Engineer: What surface of the target does the binder cover?

Analyst: A stretch of helix, the loop that follows it, and a neighbouring strand and loop, where arginines mix with nonpolar side chains. The target is a GPW/gp25 family protein from Jatrophihabitans sp., and the binder is a nanobody. Every structure and binding outcome here is computed, not measured.

Engineer: Here are the sequences, each numbered sequentially, without an antibody numbering scheme.

Target: EDLDRSIRMVLLTAPGERLMRPDFGCRIWDLLFEPVTGNLLGLIAEAVRDSLARWEPRIVVDDVQPVIDADDAALIRITISYRVRVTNDRRNLVYPFYVIPHEPEV

Starting nanobody: QVKLQESGGGLVQPGESLTLSCAVSVRLSSFNVVGWYRQAPGKQREMVASINIVGKEVYLDSVKGRFTVSRDNTKNTVKLQMNSLKPEDTAIYYCNAEKVTRTGLDEYWGQGTQVTVSS

Co-folded model of the target and the binder:
């Protein structure tokens, strides 16, 4: 039941943020300044899958679908579909990830 | 070809112990999660225990404190120590490995080994 909260905690934490667990978190924060491309979406999906396999062992991630928001090009909505290992219950959640656009201020 | 081969099953009496072993034909470090599932006649396959690449373990509630999963990357083996066995633990036990890929999950299964705890 607290799986949603745990998943969100992994994703919102950059590795190095926790003094006592410096490897905890998700590498999507390394992608904050990258151009929004299909390659970026693939890298986001890979980082999410890897971090959850390491830091939320109670689930199996079935699918990660990052999609650029139709109204906000800086917003990537990450839909994560997963199963609970011991019960095989299927669940999903959507995590909003904002990147920083590489455009000059004028 | 990834191959998983279980051994160590057998017939035991309640309260006894068994150690299951799973030999893996490739480096275990290539897998994100390894572990054990079981299936009793007429029931769905269920997860018993898993251990991931950072050493975190997950157990079915009914086996916690009795079963211990471990991996030995040097010997390429996954083990399940089963203590205080009960008739309810009777099942075919399958070794399982998972590899996270960029687009999904590759799963590998052994042939299974029978564990029977007399009633």
């Amino acid at each position: 039941e607290d799986l949603d909260r745990s998943i969100r905690m992994v994703l919102l934490t950059a590795p190095g943020e926790r003094l006592m667990r410096p490897d905890f978190g998700c590498r999507i924060w390394d992608l904050l300044f990258e151009p929004v491309t299909g390659n970026l979406l693939g890298l986001i999906a890979e980082a999410v899958r890897d971090s959850l396999a390491r830091w939320e062992p109670r689930i199996v991630v079935d699918d990660v679908q990052p999609v650029i928001d139709a109204d906000d090009a800086a917003l990537i909505r990450i839909t994560i579909s997963y199963r609970v290992r011991v019960t095989n219950d299927r669940r999903n959640l959507v995590y909003p990830f904002y990147v920083i656009p590489h455009e000059p201020e004028v | 070809q990834v191959k998983l081969q279980e051994s160590g099953g057998g017939l035991v009496q309640p309260g006894e112990s068994l150690t299951l072993s799973c030999a893996v034909s490739v480096r275990l470090s290539s897998f994100n999660v390894v572990g054990w599932y079981r299936q009793a006649p007429g029931k769905q396959r269920e997860m018993v225990a898993s251990i991931n690449i950072v050493g975190k373990e997950v157990y079915l509630d009914s086996v916690k404190g009795r079963f211990t999963v471990s991996r030995d990357n040097t010997k390429n083996t996954v083990k399940l120590q089963m203590n205080s066995l009960k008739p309810e633990d009777t099942a075919i036990y399958y070794c399982n490995a998972e590899k996270v890929t960029r687009t999904g999950l590759d799963e590998y299964w052994g042939q299974g080994t029978q564990v029977t705890v007399s009633s």

The starting design is our first baseline. Is predicted binding gained or reduced with Arg102→Phe?

Analyst: Reduced. In CDR3, Arg102 lies against the target's Gly42 and Glu46. Phenylalanine keeps the bulk but drops the positive charge, which may suit that acidic neighbour. The variant has no reliable modelled placement, so its contacts are unknown.

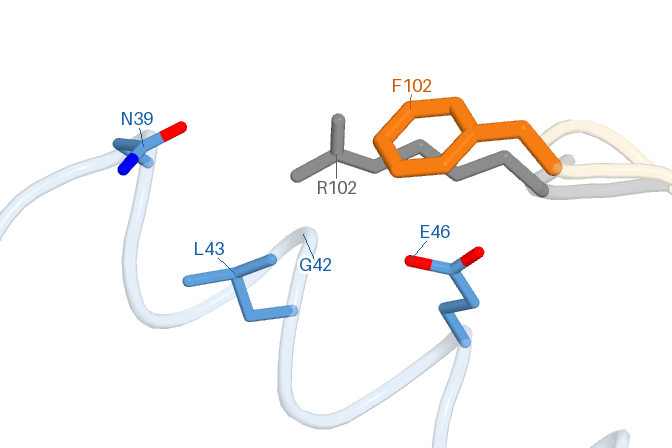
Arg102→Phe near the target's Gly42 and Glu46, with the old side chain gray, the new one orange and target residues blue. Throughout, dashed lines are the polar contacts of just the one model drawn; some don't hold up in repeat predictions, and the text doesn't count them.

Engineer: Is Val100→Glu a predicted improvement or a regression?

Analyst: A large regression. Val100, also in CDR3, rests on the target's Arg49. Glutamate might seem a natural partner for arginine, but no convincing complex emerges. The target's Asp50 is nearby and may repel it.

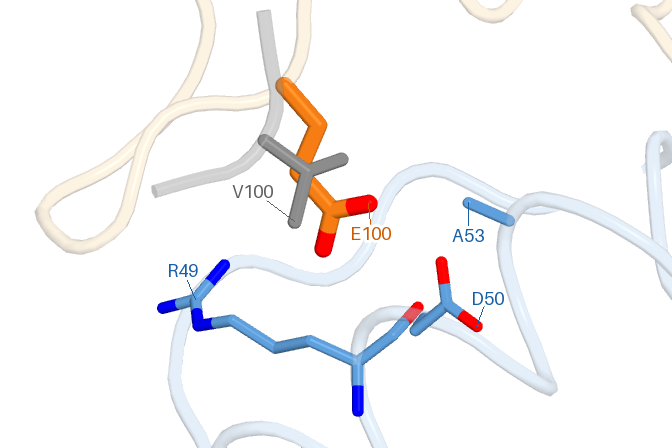
Val100→Glu beside the target's Arg49, Asp50 and Ala53.

Engineer: Should Ile53→Leu/Val58→Ile bind less or more avidly than the baseline?

Analyst: Much less avidly, by prediction. In CDR2, Ile53 touches the target's Arg54, and Val58 touches its Pro57. Both changes stay nonpolar, yet the docking becomes uncertain. Shape may matter here, though either change could be responsible.

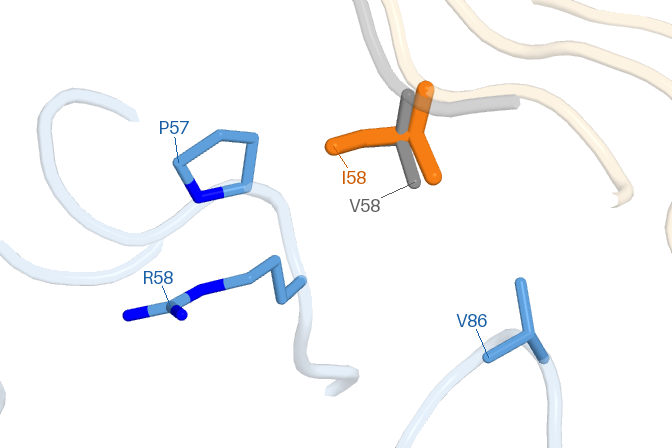
Val58→Ile near the target's Pro57, Arg58 and Val86.

Engineer: Does Arg102→Val gain or lose predicted binding?

Analyst: It loses binding in the model, with no dependable pose. Valine has neither arginine's reach toward the target's Gly42 and Glu46 nor its charge. Large and small nonpolar replacements both fall short, suggesting that this spot prefers a long, polar side chain.

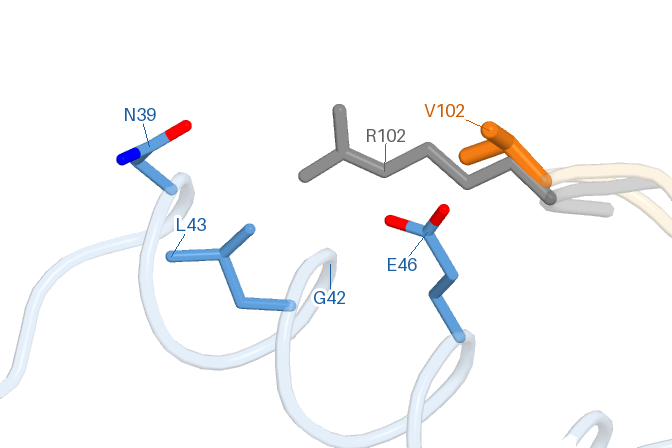
Arg102→Val near the target's Gly42 and Glu46.

Engineer: Is Asn32→Thr/Leu105→Gly expected to be a step forward or back?

Analyst: A step back. Asn32 in CDR1 sits against the target's Ala53, while Leu105 in CDR3 only grazes its Val60. The variant can't be placed with confidence. Threonine's branching might fit poorly, or glycine might loosen CDR3; this candidate can't separate the two.

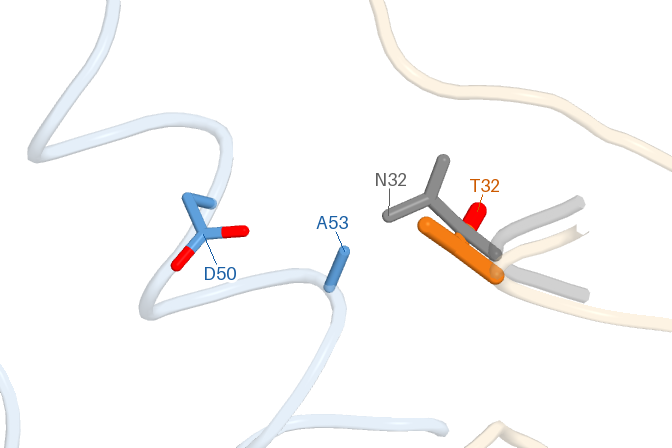
Asn32→Thr beside the target's Asp50 and Ala53.

Engineer: Does the model have Glu98→Gln binding less or more tightly?

Analyst: Far less tightly, and its pose is unreliable. Glu98 in CDR3 forms a salt bridge with the target's Arg85. Glutamine is nearly the same shape but neutral, so the charge is probably what counts.

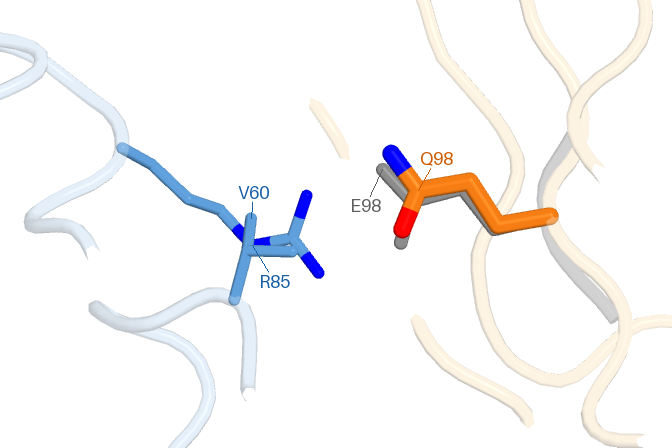
Glu98→Gln, laid onto the earlier design's pose, with the target's Val60 and Arg85.

Engineer: Is predicted binding gained or reduced with Ile53→Arg?

Analyst: Greatly reduced. Ile53 offers the target's Arg54 a nonpolar surface to lie against. Arginine would bring like charges together, a plausible cause, though there is no trustworthy pose to confirm it.

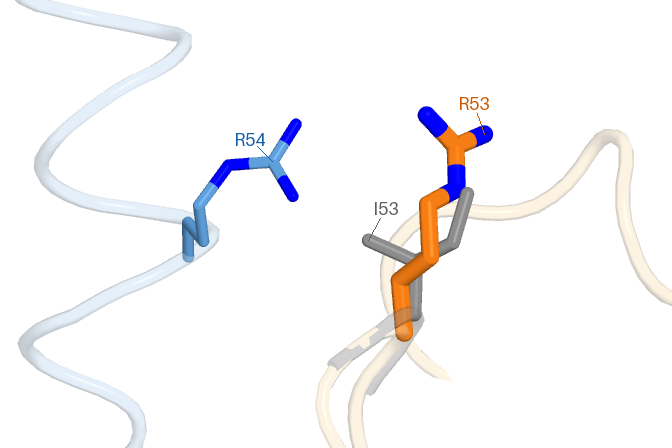
Ile53→Arg beside the target's Arg54.

Engineer: Is Tyr59→Asn/Gly104→Ala a predicted improvement or a regression?

Analyst: Neither; it performs about on par. Before and after, position 59 in CDR2 only brushes the target's Val86, and position 104 in CDR3 its Arg49. Such marginal contacts seem to tolerate these changes. A salt bridge appears between the binder's Glu107 and the target's Arg83, without a clear benefit. The starting design remains the baseline.

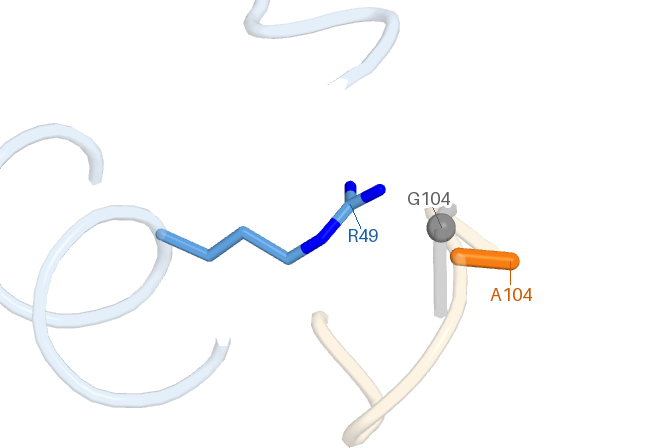
Gly104→Ala near the target's Arg49.

Engineer: Would Val58→Trp/Gly104→Glu bind less or more avidly?

Analyst: Much less avidly, the prediction says, with no settled placement. Tryptophan may be too bulky where Val58 meets the target's Pro57. Glutamate also adds size and charge where Gly104 skims its Arg49, so neither change can be singled out.

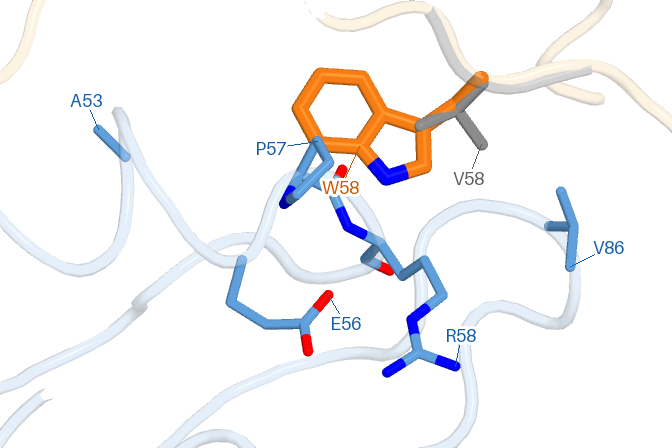
Val58→Trp, laid onto the earlier design's pose, near the target's Pro57, Arg58 and Val86.

Engineer: Does predicted binding rise or fall with Val54→Trp?

Analyst: It falls sharply. Val54 in CDR2 nestles against the target's Arg54. Tryptophan can stack on arginine, but no credible complex results here, perhaps because its rings need more room than the site offers.

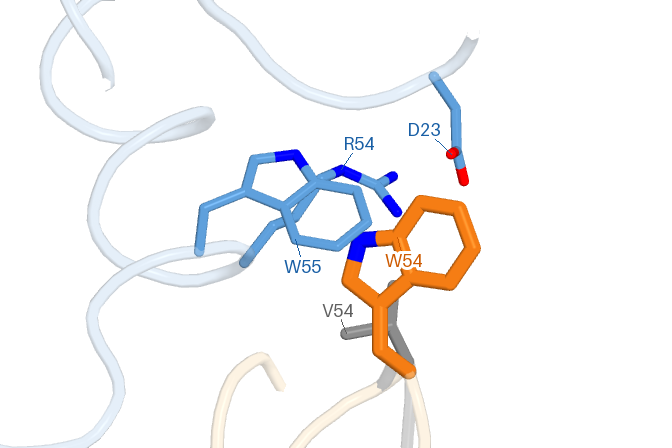
Val54→Trp, laid onto the earlier design's pose, with the target's Asp23, Arg54 and Trp55.

Engineer: In predicted binding, is Val100→Asn an improvement or a regression?

Analyst: A large improvement. Like valine, asparagine leans on the target's Arg49, but it also hydrogen-bonds to that residue's backbone. Its neutral amide can donate a hydrogen bond, which neither valine's side chain nor a charged glutamate's can, and that likely explains the gain. This candidate becomes the baseline.

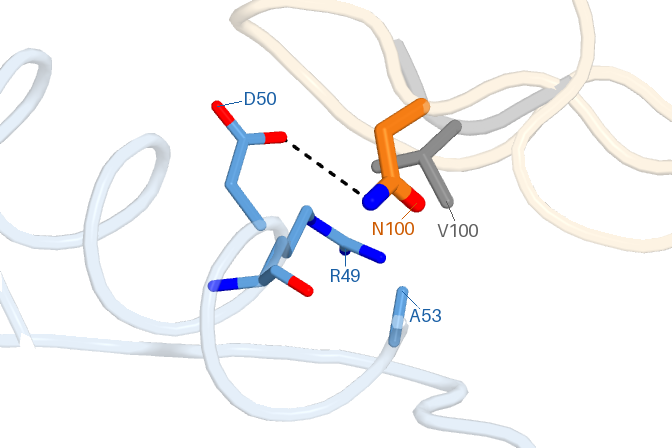
Val100→Asn beside the target's Arg49, Asp50 and Ala53.

Engineer: Is Asn100→Ala expected to bind less or more avidly than that baseline?

Analyst: Far less avidly in the model, and the pose becomes doubtful. Alanine can't make the side-chain hydrogen bond to the target's Arg49 and offers less surface for packing. That supports a specific role for the amide.

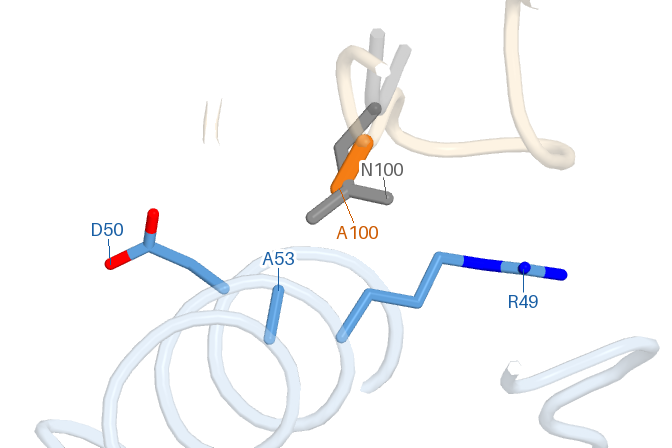
Asn100→Ala beside the target's Arg49, Asp50 and Ala53.

Engineer: Is predicted binding gained or reduced with Lys56→Arg/Asn100→Asp?

Analyst: Heavily reduced, with no secure docking. Lys56 in CDR2 lies on the target's Trp55 and Pro57, close to the like charge of its Arg21; arginine keeps that charge and adds bulk. Aspartate loses the donor group Asn100 offers to the target's Arg49 backbone and puts an acid near its Asp50. That echoes the glutamate result, but either change may contribute.

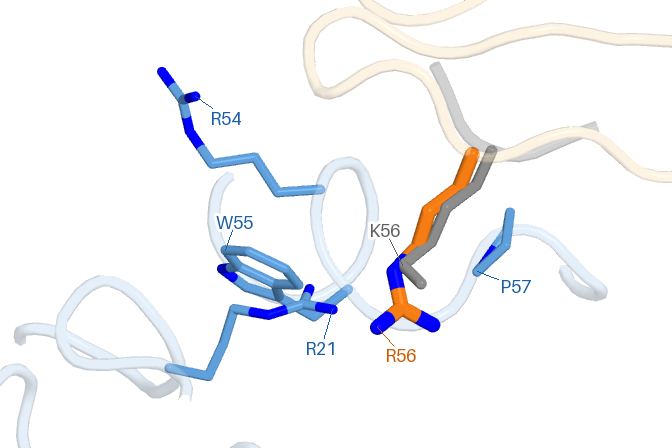
Lys56→Arg among the target's Arg21, Arg54, Trp55 and Pro57.

Engineer: Does the model rate Lys56→Leu/Val58→Ser an advance or a setback?

Analyst: A major setback, and the complex is uncertain. Leucine removes the charge near the target's Arg21, but may not match lysine's reach across its Trp55 and Pro57. Serine gives up the nonpolar surface Val58 now presents to the target's Pro57 and Arg58. Lost packing could outweigh any electrostatic relief.

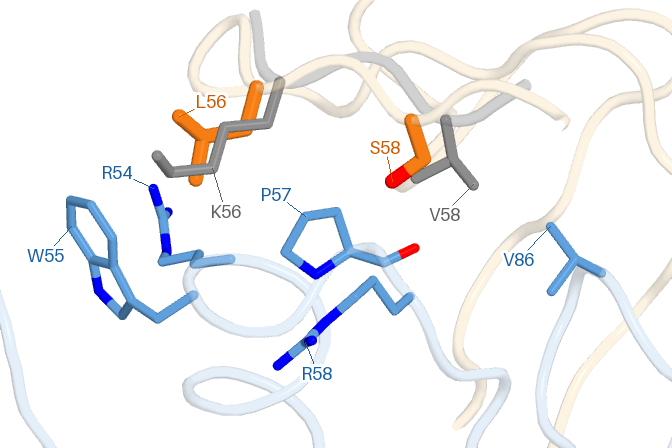
Lys56→Leu/Val58→Ser near the target's Trp55, Pro57, Arg58 and Val86.

Engineer: Should Val33→Phe/Val54→Ile bind less or more tightly?

Analyst: More tightly, by prediction. Val33 in CDR1 touches only the target's Arg85, whereas phenylalanine also reaches its Ala53 and Pro57. Ile54 keeps the contact with the target's Arg54 and extends to its Trp55. Elsewhere, the framework's Met47 meets the target's Val86, and the binder's Lys56 is no longer close to the target's Arg21. Fuller nonpolar packing is the likely benefit, though the credit can't be divided. Both changes join Asn100 in the baseline.

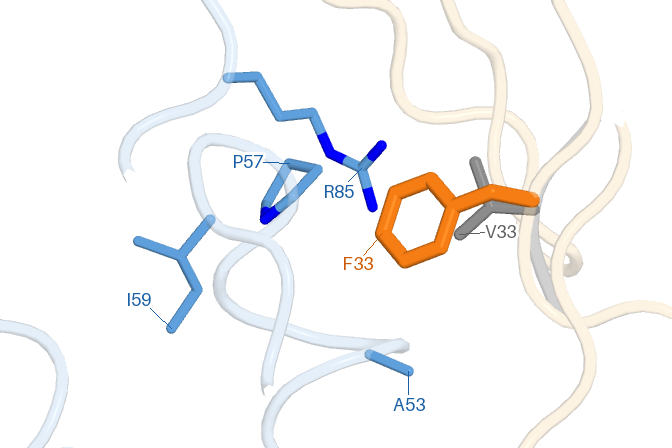
Val33→Phe among the target's Ala53, Pro57, Ile59 and Arg85.

Engineer: Is predicted binding gained or reduced with Phe33→Trp?

Analyst: Greatly reduced. Tryptophan still touches the target's Pro57 and Arg85, and trades packing on its Ala53 for a hydrogen bond to that backbone. But the binder's Met47 loses the target's Arg85 and Val86, Val58 loses the target's Arg58, and Lys56 again approaches the target's Arg21. The larger ring seems to unsettle neighbouring contacts, costing more than the hydrogen bond returns.

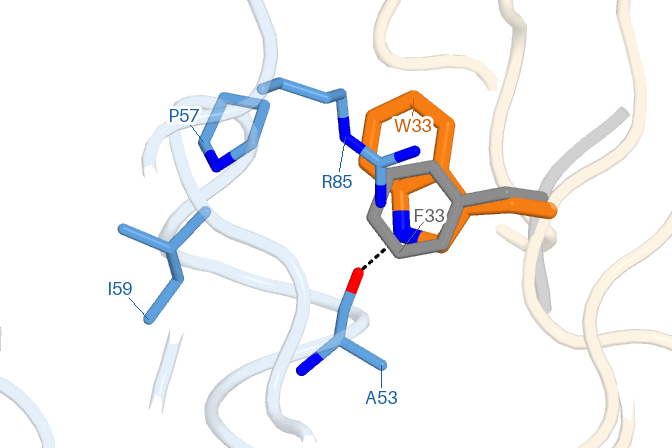
Phe33→Trp among the target's Ala53, Pro57, Ile59 and Arg85.

Engineer: Is Thr101→Ile a predicted improvement or a regression?

Analyst: Neither; it is roughly level, so the baseline stands. Either side chain at this CDR3 position hardly reaches the target's Arg49. The binder's Met47 loses the target's Val86 and Lys56 nears the target's Arg21, suggesting that those two shifts alone matter little.

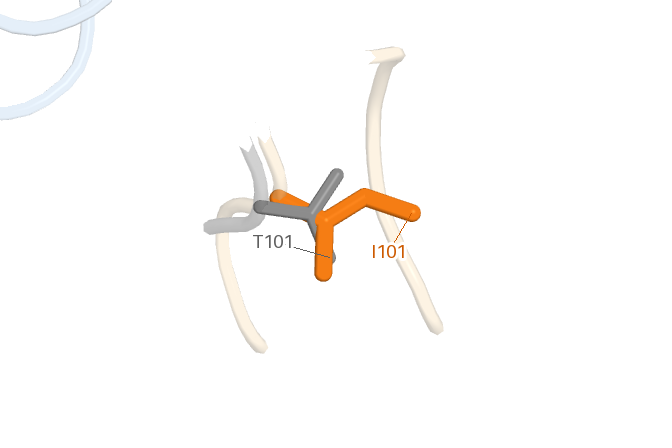
Thr101→Ile, with no target residue close enough to be drawn.

Engineer: Which design comes out best overall?

Analyst: The one carrying Val33→Phe/Val54→Ile/Val100→Asn. Its predicted binding is far better than the starting design's, and the modelled interface is moderately confident.

Final nanobody: QVKLQESGGGLVQPGESLTLSCAVSVRLSSFNFVGWYRQAPGKQREMVASINIIGKEVYLDSVKGRFTVSRDNTKNTVKLQMNSLKPEDTAIYYCNAEKNTRTGLDEYWGQGTQVTVSS

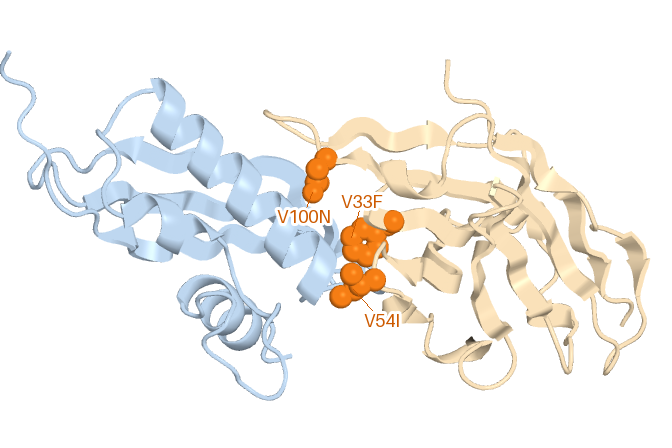
The whole final complex, with the target pale blue, the binder pale orange and side chains that differ from the start as orange spheres.

Engineer: So what does this target want from a binder?

Analyst: The predictions favor polar anchors around closely fitted packing. Position 100 wants a small neutral amide: in the final model, Asn100 hydrogen-bonds to the target's Arg49 backbone and to its Asp50. Position 98 wants an acid to pair with the target's Arg85. The binder's Asn52, never varied, bonds to the backbone of the target's Ala53 and Arg54.

For packing, the favored set has Phe33 across the target's Ala53, Pro57 and Arg85, Ile53 and Ile54 against its Arg54, and Lys56 and Val58 beside its Pro57. Arginine at 102 outperforms both nonpolar alternatives, while the binder's positions 59 and 101 appear tolerant.

The predictions argue against tryptophan at 33 or 54, arginine at 53, neutralizing Glu98, and an acid or alanine at 100. Changes at 56 and 58 look risky too, though they only appear paired with other changes.